# Reading a Mixed Surface: Nanobody Edits Against a MepB Family Protein

The target is a MepB family protein from Facklamia, and the site in question asks for several kinds of chemistry at once. Ile16 and Leu20 offer nonpolar surface. Asp18, Asp146 and Glu154 carry negative charge, while Lys15 and Lys142 carry positive charge. The strand from Phe148 to Gln150 presents backbone groups that want hydrogen-bonding partners. A binder has to satisfy all of this with a few loops.

Target: MLVIKSKQMIMTYLKINDWLNEVENIEFENQNSEYEGCSFIYKDALYRARMAKITPKKKGAFVAIWQKGKNGKNEPFSVSDSNERLLIGVREENQTGIFDFPVHILENKGLYKSSRFKGKMGFRLYPSWVDELNETAKKSQKWQNDYFTQLSNE

The binder is a nanobody, numbered sequentially along the chain shown rather than by an antibody scheme.

Starting nanobody: QVQLQESGGGLVQPGGSLTLSCAASGYDDDIKRMGWFRQAPGKENEGVAAIKWDGGTETYADSVKGRFTISRDNAKDTVYLRMNSLKPEDTAIYYCASLVRDEKEGGSMIYWGQGTQVTVSS

Computed backbone of the complex, before any changes:
Amino acid sequence: MLVIKSKQMIMTYLKINDWLNEVENIEFENQNSEYEGCSFIYKDALYRARMAKITPKKKGAFVAIWQKGKNGKNEPFSVSDSNERLLIGVREENQTGIFDFPVHILENKGLYKSSRFKGKMGFRLYPSWVDELNETAKKSQKWQNDYFTQLSNE
Amino acid sequence: QVQLQESGGGLVQPGGSLTLSCAASGYDDDIKRMGWFRQAPGKENEGVAAIKWDGGTETYADSVKGRFTISRDNAKDTVYLRMNSLKPEDTAIYYCASLVRDEKEGGSMIYWGQGTQVTVSS
Repeated sequence: MLVIKSKQMIMTYLKINDWLNEVENIEFENQNSEYEGCSFIYKDALYRARMAKITPKKKGAFVAIWQKGKNGKNEPFSVSDSNERLLIGVREENQTGIFDFPVHILENKGLYKSSRFKGKMGFRLYPSWVDELNETAKKSQKWQNDYFTQLSNE
Repeated sequence: QVQLQESGGGLVQPGGSLTLSCAASGYDDDIKRMGWFRQAPGKENEGVAAIKWDGGTETYADSVKGRFTISRDNAKDTVYLRMNSLKPEDTAIYYCASLVRDEKEGGSMIYWGQGTQVTVSS
């Protein structure tokens, strides 16, 4: 059985989606190290990648989407490039998957900072394998699923 | 639901050739892409080759360009990997993978075969 490590999850996703070559010039973030954040340029788009964390007492996973702004204060991400994408890996036991969000979806959902929204410091993710969710979480899972690829099955 | 069956692996001399095949069955969603990954003992998996189901666009890892060819049989849900000029470093378990979109619920799923061993040894 193929074993996919956390870092390899993102690379496997990219490789099966048209690009089998390795991504070069990866820059790791100095903040939020527990989310293994990095960024890179691939086919003229900025990719920001992170691993979400499974939380013990809540269904789904959580990811931080903030950075140090000017004056050293923490602030939500904002759009720097219309082609930007946010990739978030999730691993729960033997199930793994990748959320691949275009930045405009993140703006429209109020997750990225924009003229319409303050943005958020983090948010919850509900991979397709998570069940027994309340109505609010089900709504989140439904829209998130359009951007989700499950990489492994048990 | 979706099942992938690889075949064609084996033992071959350096410089030799093998052709792998992967047949897909049991799907009721739309296949978007099929391809091959490989994993040698103690190493990370790596993508080898992929083909888009619509249009037939092929992609290859740099380590195999010019030596391997992926192709598709339009009459069957089957892809092939023709491997020429095999080297000892090509020794690995080769896994077929299929990217499938759930048109009803949204979302995508990668299905994996069980793998077929390719051994290149002198």

At the start, the binder's Arg33 pairs with Asp18, its CDR3 backbone runs along the target strand, and Ile110 and Trp112 cover nonpolar surface. Every structure and every change in binding described here is a model's prediction, not a laboratory observation.

## 1. Three loops together

It seems that p.Arg33His/p.Thr59Lys/p.Ser108Gln/p.Met109Leu, when placed in the incumbent, is highly unfavorable to predicted binding. The starting design remains the incumbent. There, Arg33 forms a salt bridge with Asp18, Thr59 touches Leu20, Ser108 lies on Thr149 and Met109 on Gln150. With the edits, the model finds no dependable placement, so no new contacts can be read. Losing the full positive charge opposite Asp18 may contribute.

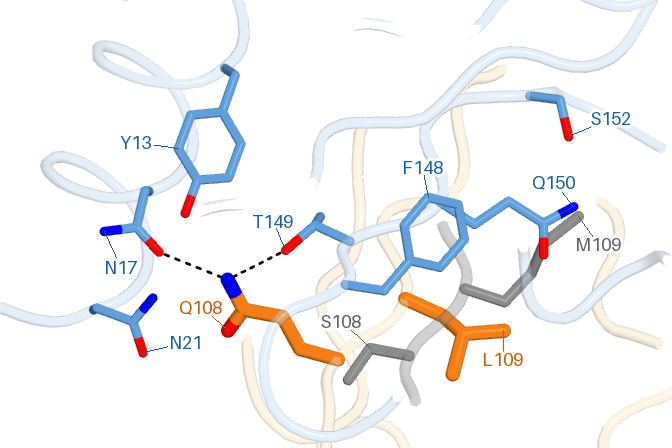
The edits p.Ser108Gln and p.Met109Leu near target residues Phe148, Thr149, Gln150 and Ser152, with old side chains gray, new ones orange and the target blue. Here and below, any dashes link polar atoms that lie close in one sampled model; the discussion ignores those that don't recur across predictions.

## 2. CDR1 and the length of CDR3

[CDR1 and CDR3] p.Arg33Lys/p.Val100Thr/p.Arg101Tyr/p.Ser108Asn in the binder — greatly weakens predicted binding to the target. The incumbent is unchanged. Before the edits, Val100 has no steady contact, Arg101 only grazes Asp146, and Ser108 sits against Thr149. Afterwards the complex again has no trustworthy arrangement. Lys33 keeps its positive charge, so charge loss there cannot be the explanation, and the contacts don't single out another.

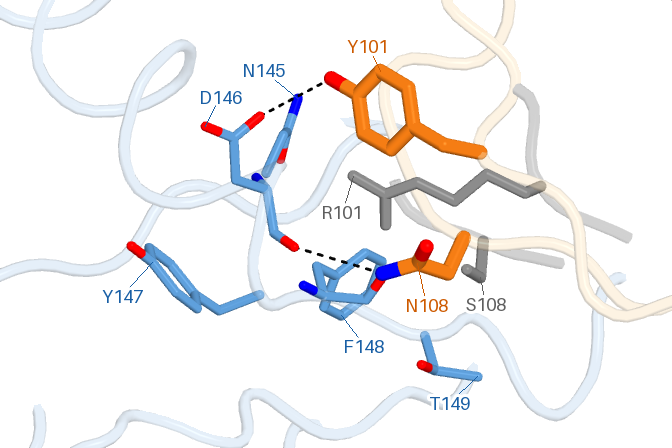
The edits p.Arg101Tyr and p.Ser108Asn near target residues Asp146, Phe148 and Thr149.

## 3. Two neighbors in CDR3

Summary for p.Gly106Arg/p.Met109Gln: a predicted neutral change. The pair is not carried forward. Arg106 gains a salt bridge with Asp146, and the Gln109 side chain hydrogen-bonds to the backbone of Ser152 while still lying on Gln150. In exchange, the backbone hydrogen bonds from positions 106 and 107 to Asn145 disappear. These gains and losses may roughly cancel.

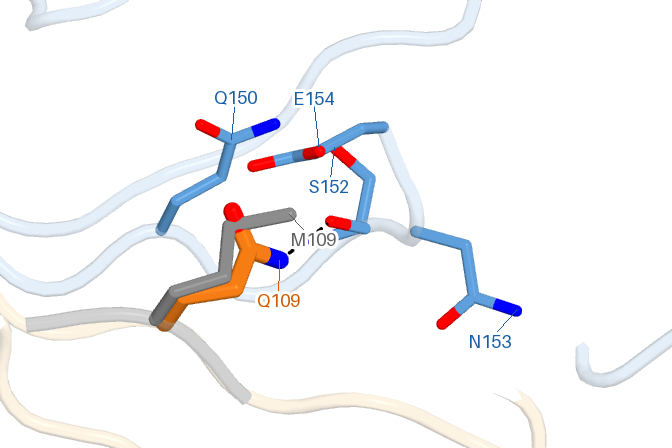
The edit p.Met109Gln near target residues Gln150, Ser152 and Glu154.

## 4. CDR1 and the strand-facing loop

It seems that p.Arg33Lys/p.Gly35Met/p.Gly107Lys/p.Ile110Val, when placed in the incumbent, is favorable to predicted binding. All four edits are carried forward. Lys33 keeps the hydrogen bond to the Ile16 backbone but gives up the salt bridge with Asp18. Met35 now covers Ile16, where Gly35 had no steady contact. Val110 still reaches Ile16 and Leu151 and pairs with the Gln150 backbone, though it leaves Thr149. Lys107 loses its glycine predecessor's backbone bond to Asn145. Added nonpolar contact from Met35 may help, but the four edits are not separated.

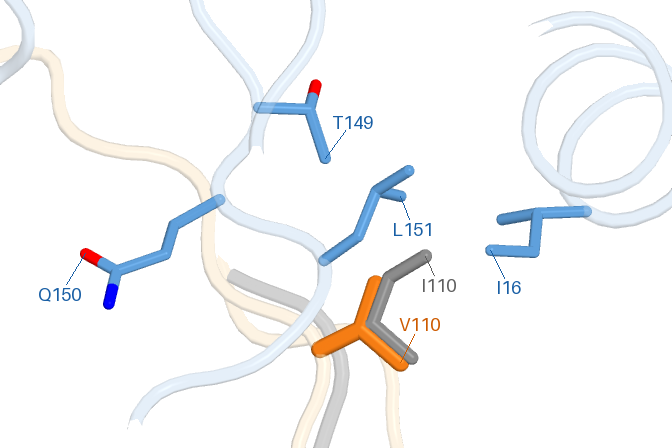
The edit p.Ile110Val near target residues Ile16, Thr149, Gln150 and Leu151.

## 5. A nonpolar residue at position 33

[CDR1 and CDR3] p.Lys33Leu/p.Arg101Ser/p.Gly106His/p.Val110Leu in the binder — weakens predicted binding to the target. The incumbent stays. Leu33 lies on Trp19 and Leu20, but the Lys33 hydrogen bond to the Ile16 backbone is gone. Leu110 retains the contacts of Val110, His106 adds nothing steady, and Ser101 loses a faint touch on Asp146. A nonpolar Leu33 cannot replace the polar bond or the charge of lysine, a plausible part of the cost.

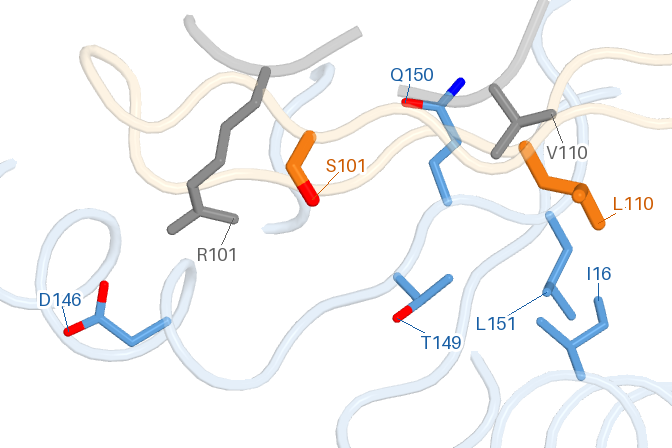
The edits p.Arg101Ser and p.Val110Leu near target residues Ile16, Asp146, Gln150 and Leu151.

## 6. Charge beside Ile16

Summary for p.Lys33Arg/p.Leu99Glu: a large predicted setback. Neither edit is kept. Arg33 holds the hydrogen bond to the Ile16 backbone and adds a salt bridge with Asp18, as well as contact with Asn17. Leu99 grazes Ile16 and Thr149; Glu99 only grazes Ile16. Since position 33 gains contacts, the likelier problem is a negative charge placed beside nonpolar Ile16, though the pair is not tested separately.

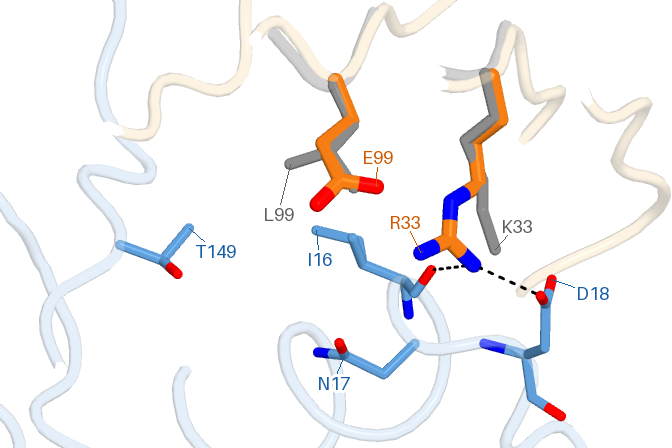
The edits p.Lys33Arg and p.Leu99Glu near target residues Ile16, Asp18 and Thr149.

## 7. Resizing the strand-facing side chains

It seems that p.Ser108Met/p.Val110Ala, when placed in the incumbent, is inconsequential for predicted binding. The incumbent continues without them. Met108 keeps the contact with Thr149 and the backbone pairing with Gln150. Ala110 also keeps its backbone pairing and still touches Leu151, but no longer reaches Ile16. Elsewhere, Lys33 gains a salt bridge with Asp18 while Phe37 and Ala50 leave Trp19. The smaller side chain at 110 explains the lost Ile16 contact, and the gains elsewhere may offset it.

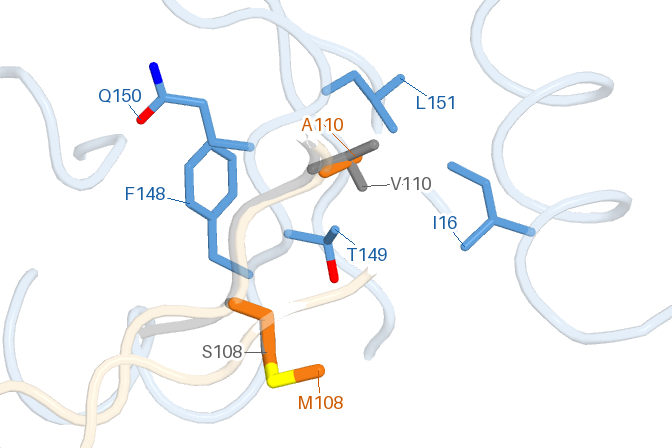
The edits p.Ser108Met and p.Val110Ala near target residues Ile16, Thr149, Gln150 and Leu151.

## 8. CDR2 and position 106

[CDR2 and CDR3] p.Thr59Ile/p.Gly106Arg in the binder — strengthens predicted binding to the target. Both edits join the incumbent. Thr59 merely grazes Trp19, whereas Ile59 rests against it. Arg106 replaces a glycine with only faint contacts and forms a salt bridge with Asp146. Nonpolar contact at one end and opposite charges at the other both suit the surface, but the model does not say how much each contributes.

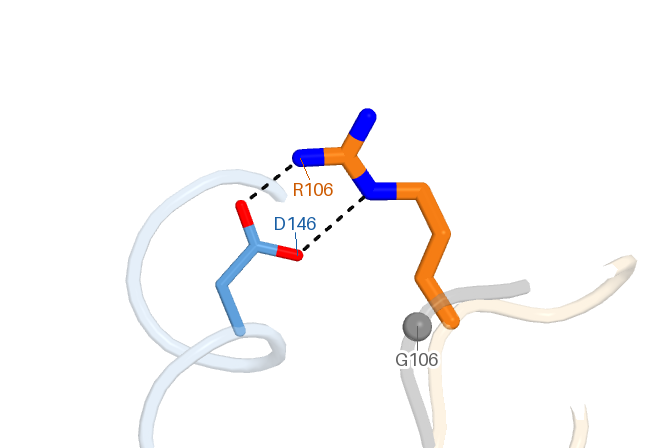
The edit p.Gly106Arg near target residue Asp146.

## 9. An aromatic residue at position 110

Summary for p.Lys107Gln/p.Val110Tyr: a large predicted setback. The incumbent is kept. In it, Lys107 lies against Ser128, and Val110 touches Ile16 and Leu151 while its backbone pairs with Gln150. After the edits, the model cannot place the binder reliably, so none of these contacts can be followed. Tyrosine is much bulkier than valine and may not fit between those residues.

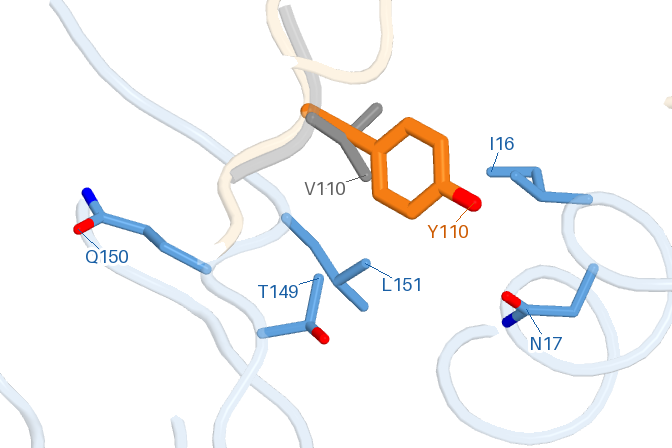
The edit p.Val110Tyr near target residues Ile16, Thr149, Gln150 and Leu151.

## 10. Glycine at 106, tyrosine at 108

It seems that p.Arg106Gly/p.Ser108Tyr, when placed in the incumbent, is unfavorable to predicted binding. Neither edit is carried forward. Gly106 loses the salt bridge with Asp146. Tyr108 keeps Thr149 and the backbone pairing with Gln150, and adds backbone pairing with Phe148. Lys107 also gains a hydrogen bond to Ser128. The missing opposite charge at Asp146 is the clearest loss, although Tyr108 could share the blame.

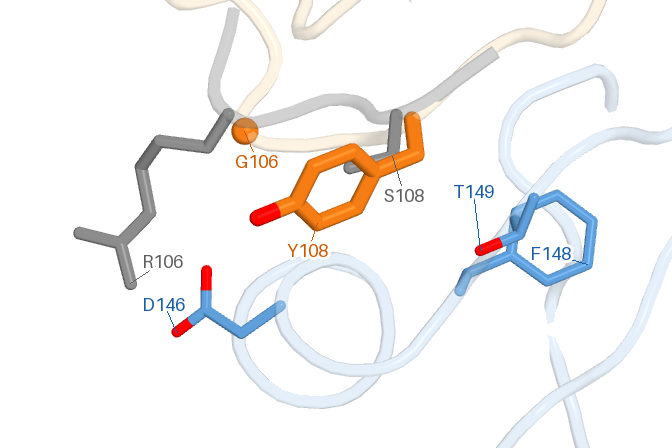
The edits p.Arg106Gly and p.Ser108Tyr near target residues Asp146, Phe148 and Thr149.

## 11. Glycine at 35, glutamine at 109

[CDR1 and CDR3] p.Met35Gly/p.Met109Gln in the binder — leaves predicted binding to the target as is. The incumbent keeps both methionines. Gly35 gives up the contact with Ile16. Gln109 stays on Gln150, reaches Glu154 and hydrogen-bonds to the Ser152 backbone, while Lys107 gains a salt bridge with Glu154. New polar contacts in CDR3 may balance the nonpolar contact lost in CDR1.

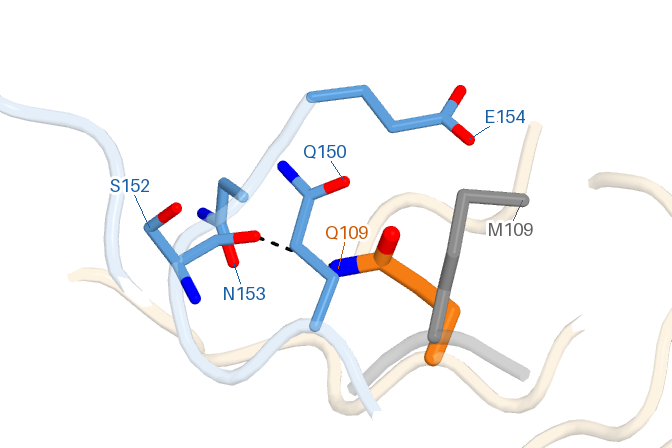
The edit p.Met109Gln near target residues Gln150, Ser152 and Glu154.

## 12. Four polar and charged positions

Summary for p.Lys33Gln/p.Arg101Leu/p.Arg106Lys/p.Ser108Asp: a large predicted setback. None of the four is kept. In the incumbent, Arg101 and Arg106 both form salt bridges with Asp146; Leu101 and Lys106 have no steady contact. Gln33 still bonds to the Ile16 backbone but not to Asn17, and Asp108 keeps the contacts of Ser108. Losing both charge pairs at Asp146 is a likely contributor, though not an isolated one.

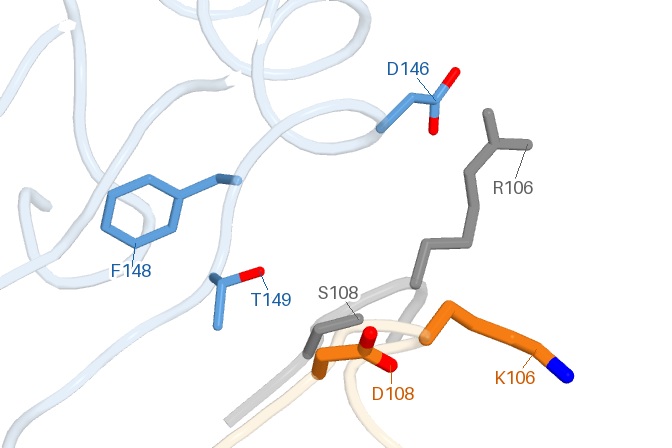
The edits p.Arg106Lys and p.Ser108Asp near target residues Asp146, Phe148 and Thr149.

## 13. Reshaping the base of CDR3

It seems that p.Leu99Ile/p.Arg101Gly, when placed in the incumbent, is unfavorable to predicted binding. The incumbent stands. Ile99 makes firmer contact with Ile16 than Leu99 does. Gly101, however, cannot form the salt bridge Arg101 makes with Asp146. Arg106 loses its own salt bridge there too and ends up close to the target's Arg85, a like charge. The weakened charge pairing probably outweighs the gain at Ile16.

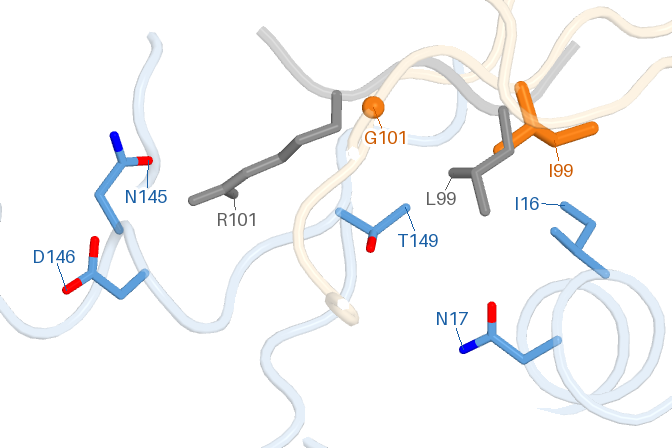
The edits p.Leu99Ile and p.Arg101Gly near target residues Ile16, Asp146 and Thr149.

## 14. Lysine at 105, glutamine at 109

[CDR3] p.Glu105Lys/p.Met109Gln in the binder — strengthens predicted binding to the target. Both edits enter the incumbent. Gln109 again contacts Gln150 and Glu154 and hydrogen-bonds to the Ser152 backbone. Lys107 pairs with Glu154, and Trp112 gains contact with Asn153. Position 105 has no steady contact before or after, so the contacts don't show what Lys105 does. Swapping a negative charge for a positive one may suit a region containing Asp146 and Glu154.

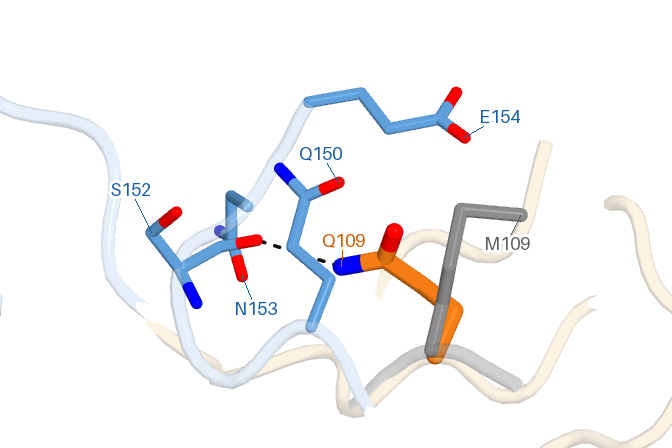
The edit p.Met109Gln near target residues Gln150, Ser152, Asn153 and Glu154.

## 15. Reversed charge at 33, new CDR3 side chains

Summary for p.Lys33Glu/p.Lys107Arg/p.Ser108Leu/p.Gln109His: a predicted setback. The incumbent is unchanged. Glu33 loses the salt bridge with Asp18 and the hydrogen bond to the Ile16 backbone. Arg107 keeps Glu154 and adds hydrogen bonds to Ser128 and Gln150; His109 preserves the contacts of Gln109, and Leu108 still touches Thr149. With CDR3 contacts largely intact, placing negative Glu33 near negative Asp18 is the likeliest cost.

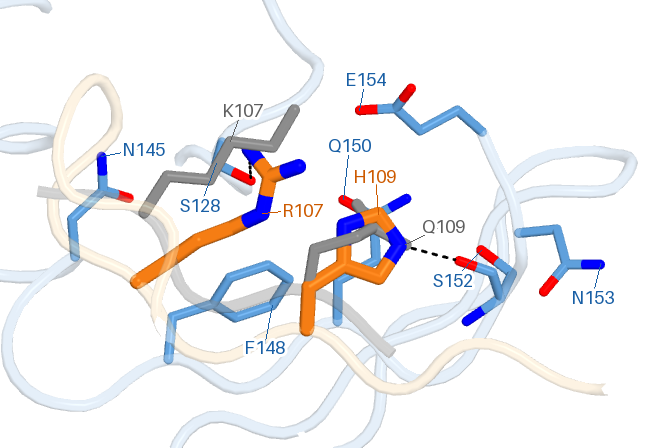
The edits p.Lys107Arg and p.Gln109His near target residues Ser128, Gln150, Ser152 and Glu154.

## 16. Glycine at 108, leucine at 109

It seems that p.Ser108Gly/p.Gln109Leu, when placed in the incumbent, is unfavorable to predicted binding. Neither edit is adopted. Gly108 gains backbone pairing with Phe148 but loses contact with Thr149. Leu109 still lies on Gln150 and Glu154 but drops the hydrogen bond to the Ser152 backbone, as a nonpolar side chain must. That loss may matter, with the missing Thr149 contact as a second candidate.

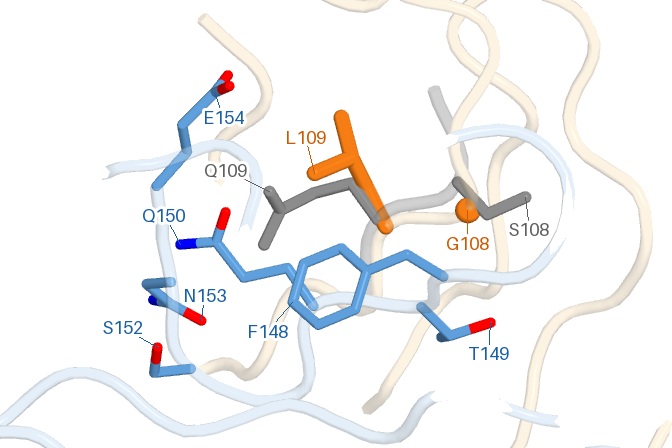
The edits p.Ser108Gly and p.Gln109Leu near target residues Thr149, Gln150, Ser152 and Glu154.

## The final design

The best design is the incumbent from candidate 14. It carries p.Arg33Lys/p.Gly35Met/p.Thr59Ile/p.Glu105Lys/p.Gly106Arg/p.Gly107Lys/p.Met109Gln/p.Ile110Val, and its binding is predicted to be far better than that of the start.

Final nanobody: QVQLQESGGGLVQPGGSLTLSCAASGYDDDIKKMMWFRQAPGKENEGVAAIKWDGGTEIYADSVKGRFTISRDNAKDTVYLRMNSLKPEDTAIYYCASLVRDEKKRKSQVYWGQGTQVTVSS

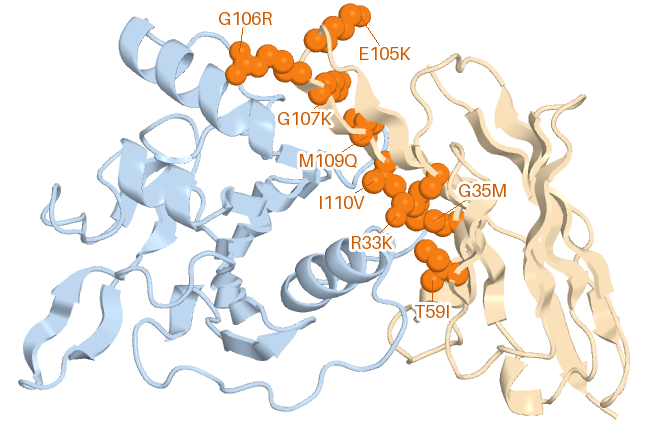
The whole final complex, with the target pale blue, the binder pale orange and the side chains that differ from the start shown as orange spheres.

## What this target wants from a binder

The predictions favor a positive side chain at position 33, where lysine reaches both the Ile16 backbone and Asp18. Groups containing histidine, leucine, glutamine or glutamate there all fare worse. Arginine remains unresolved, because its return coincides with Glu99.

Around Ile16 and Leu20, they favor nonpolar residues: Leu99, Ile59 and, less certainly, Met35. A charge at position 99 looks risky. At position 110, valine works, and alanine comes through in a neutral pair; tyrosine is best avoided.

Near Asp146, arginines at 101 and 106 appear useful, since groups that remove either one lose ground. Lysine at 107 can pair with Glu154. Glutamine at 109 suits the Ser152 backbone, but its benefit is clear only alongside Lys105.

Along the strand, the backbone at 108 and 110 should stay free to pair with Gln150. Serine at 108 is the safest choice: methionine appears in a neutral pair, while every other replacement arrives in a group that loses. Since most edits came together, these are preferences to test one at a time, not settled rules.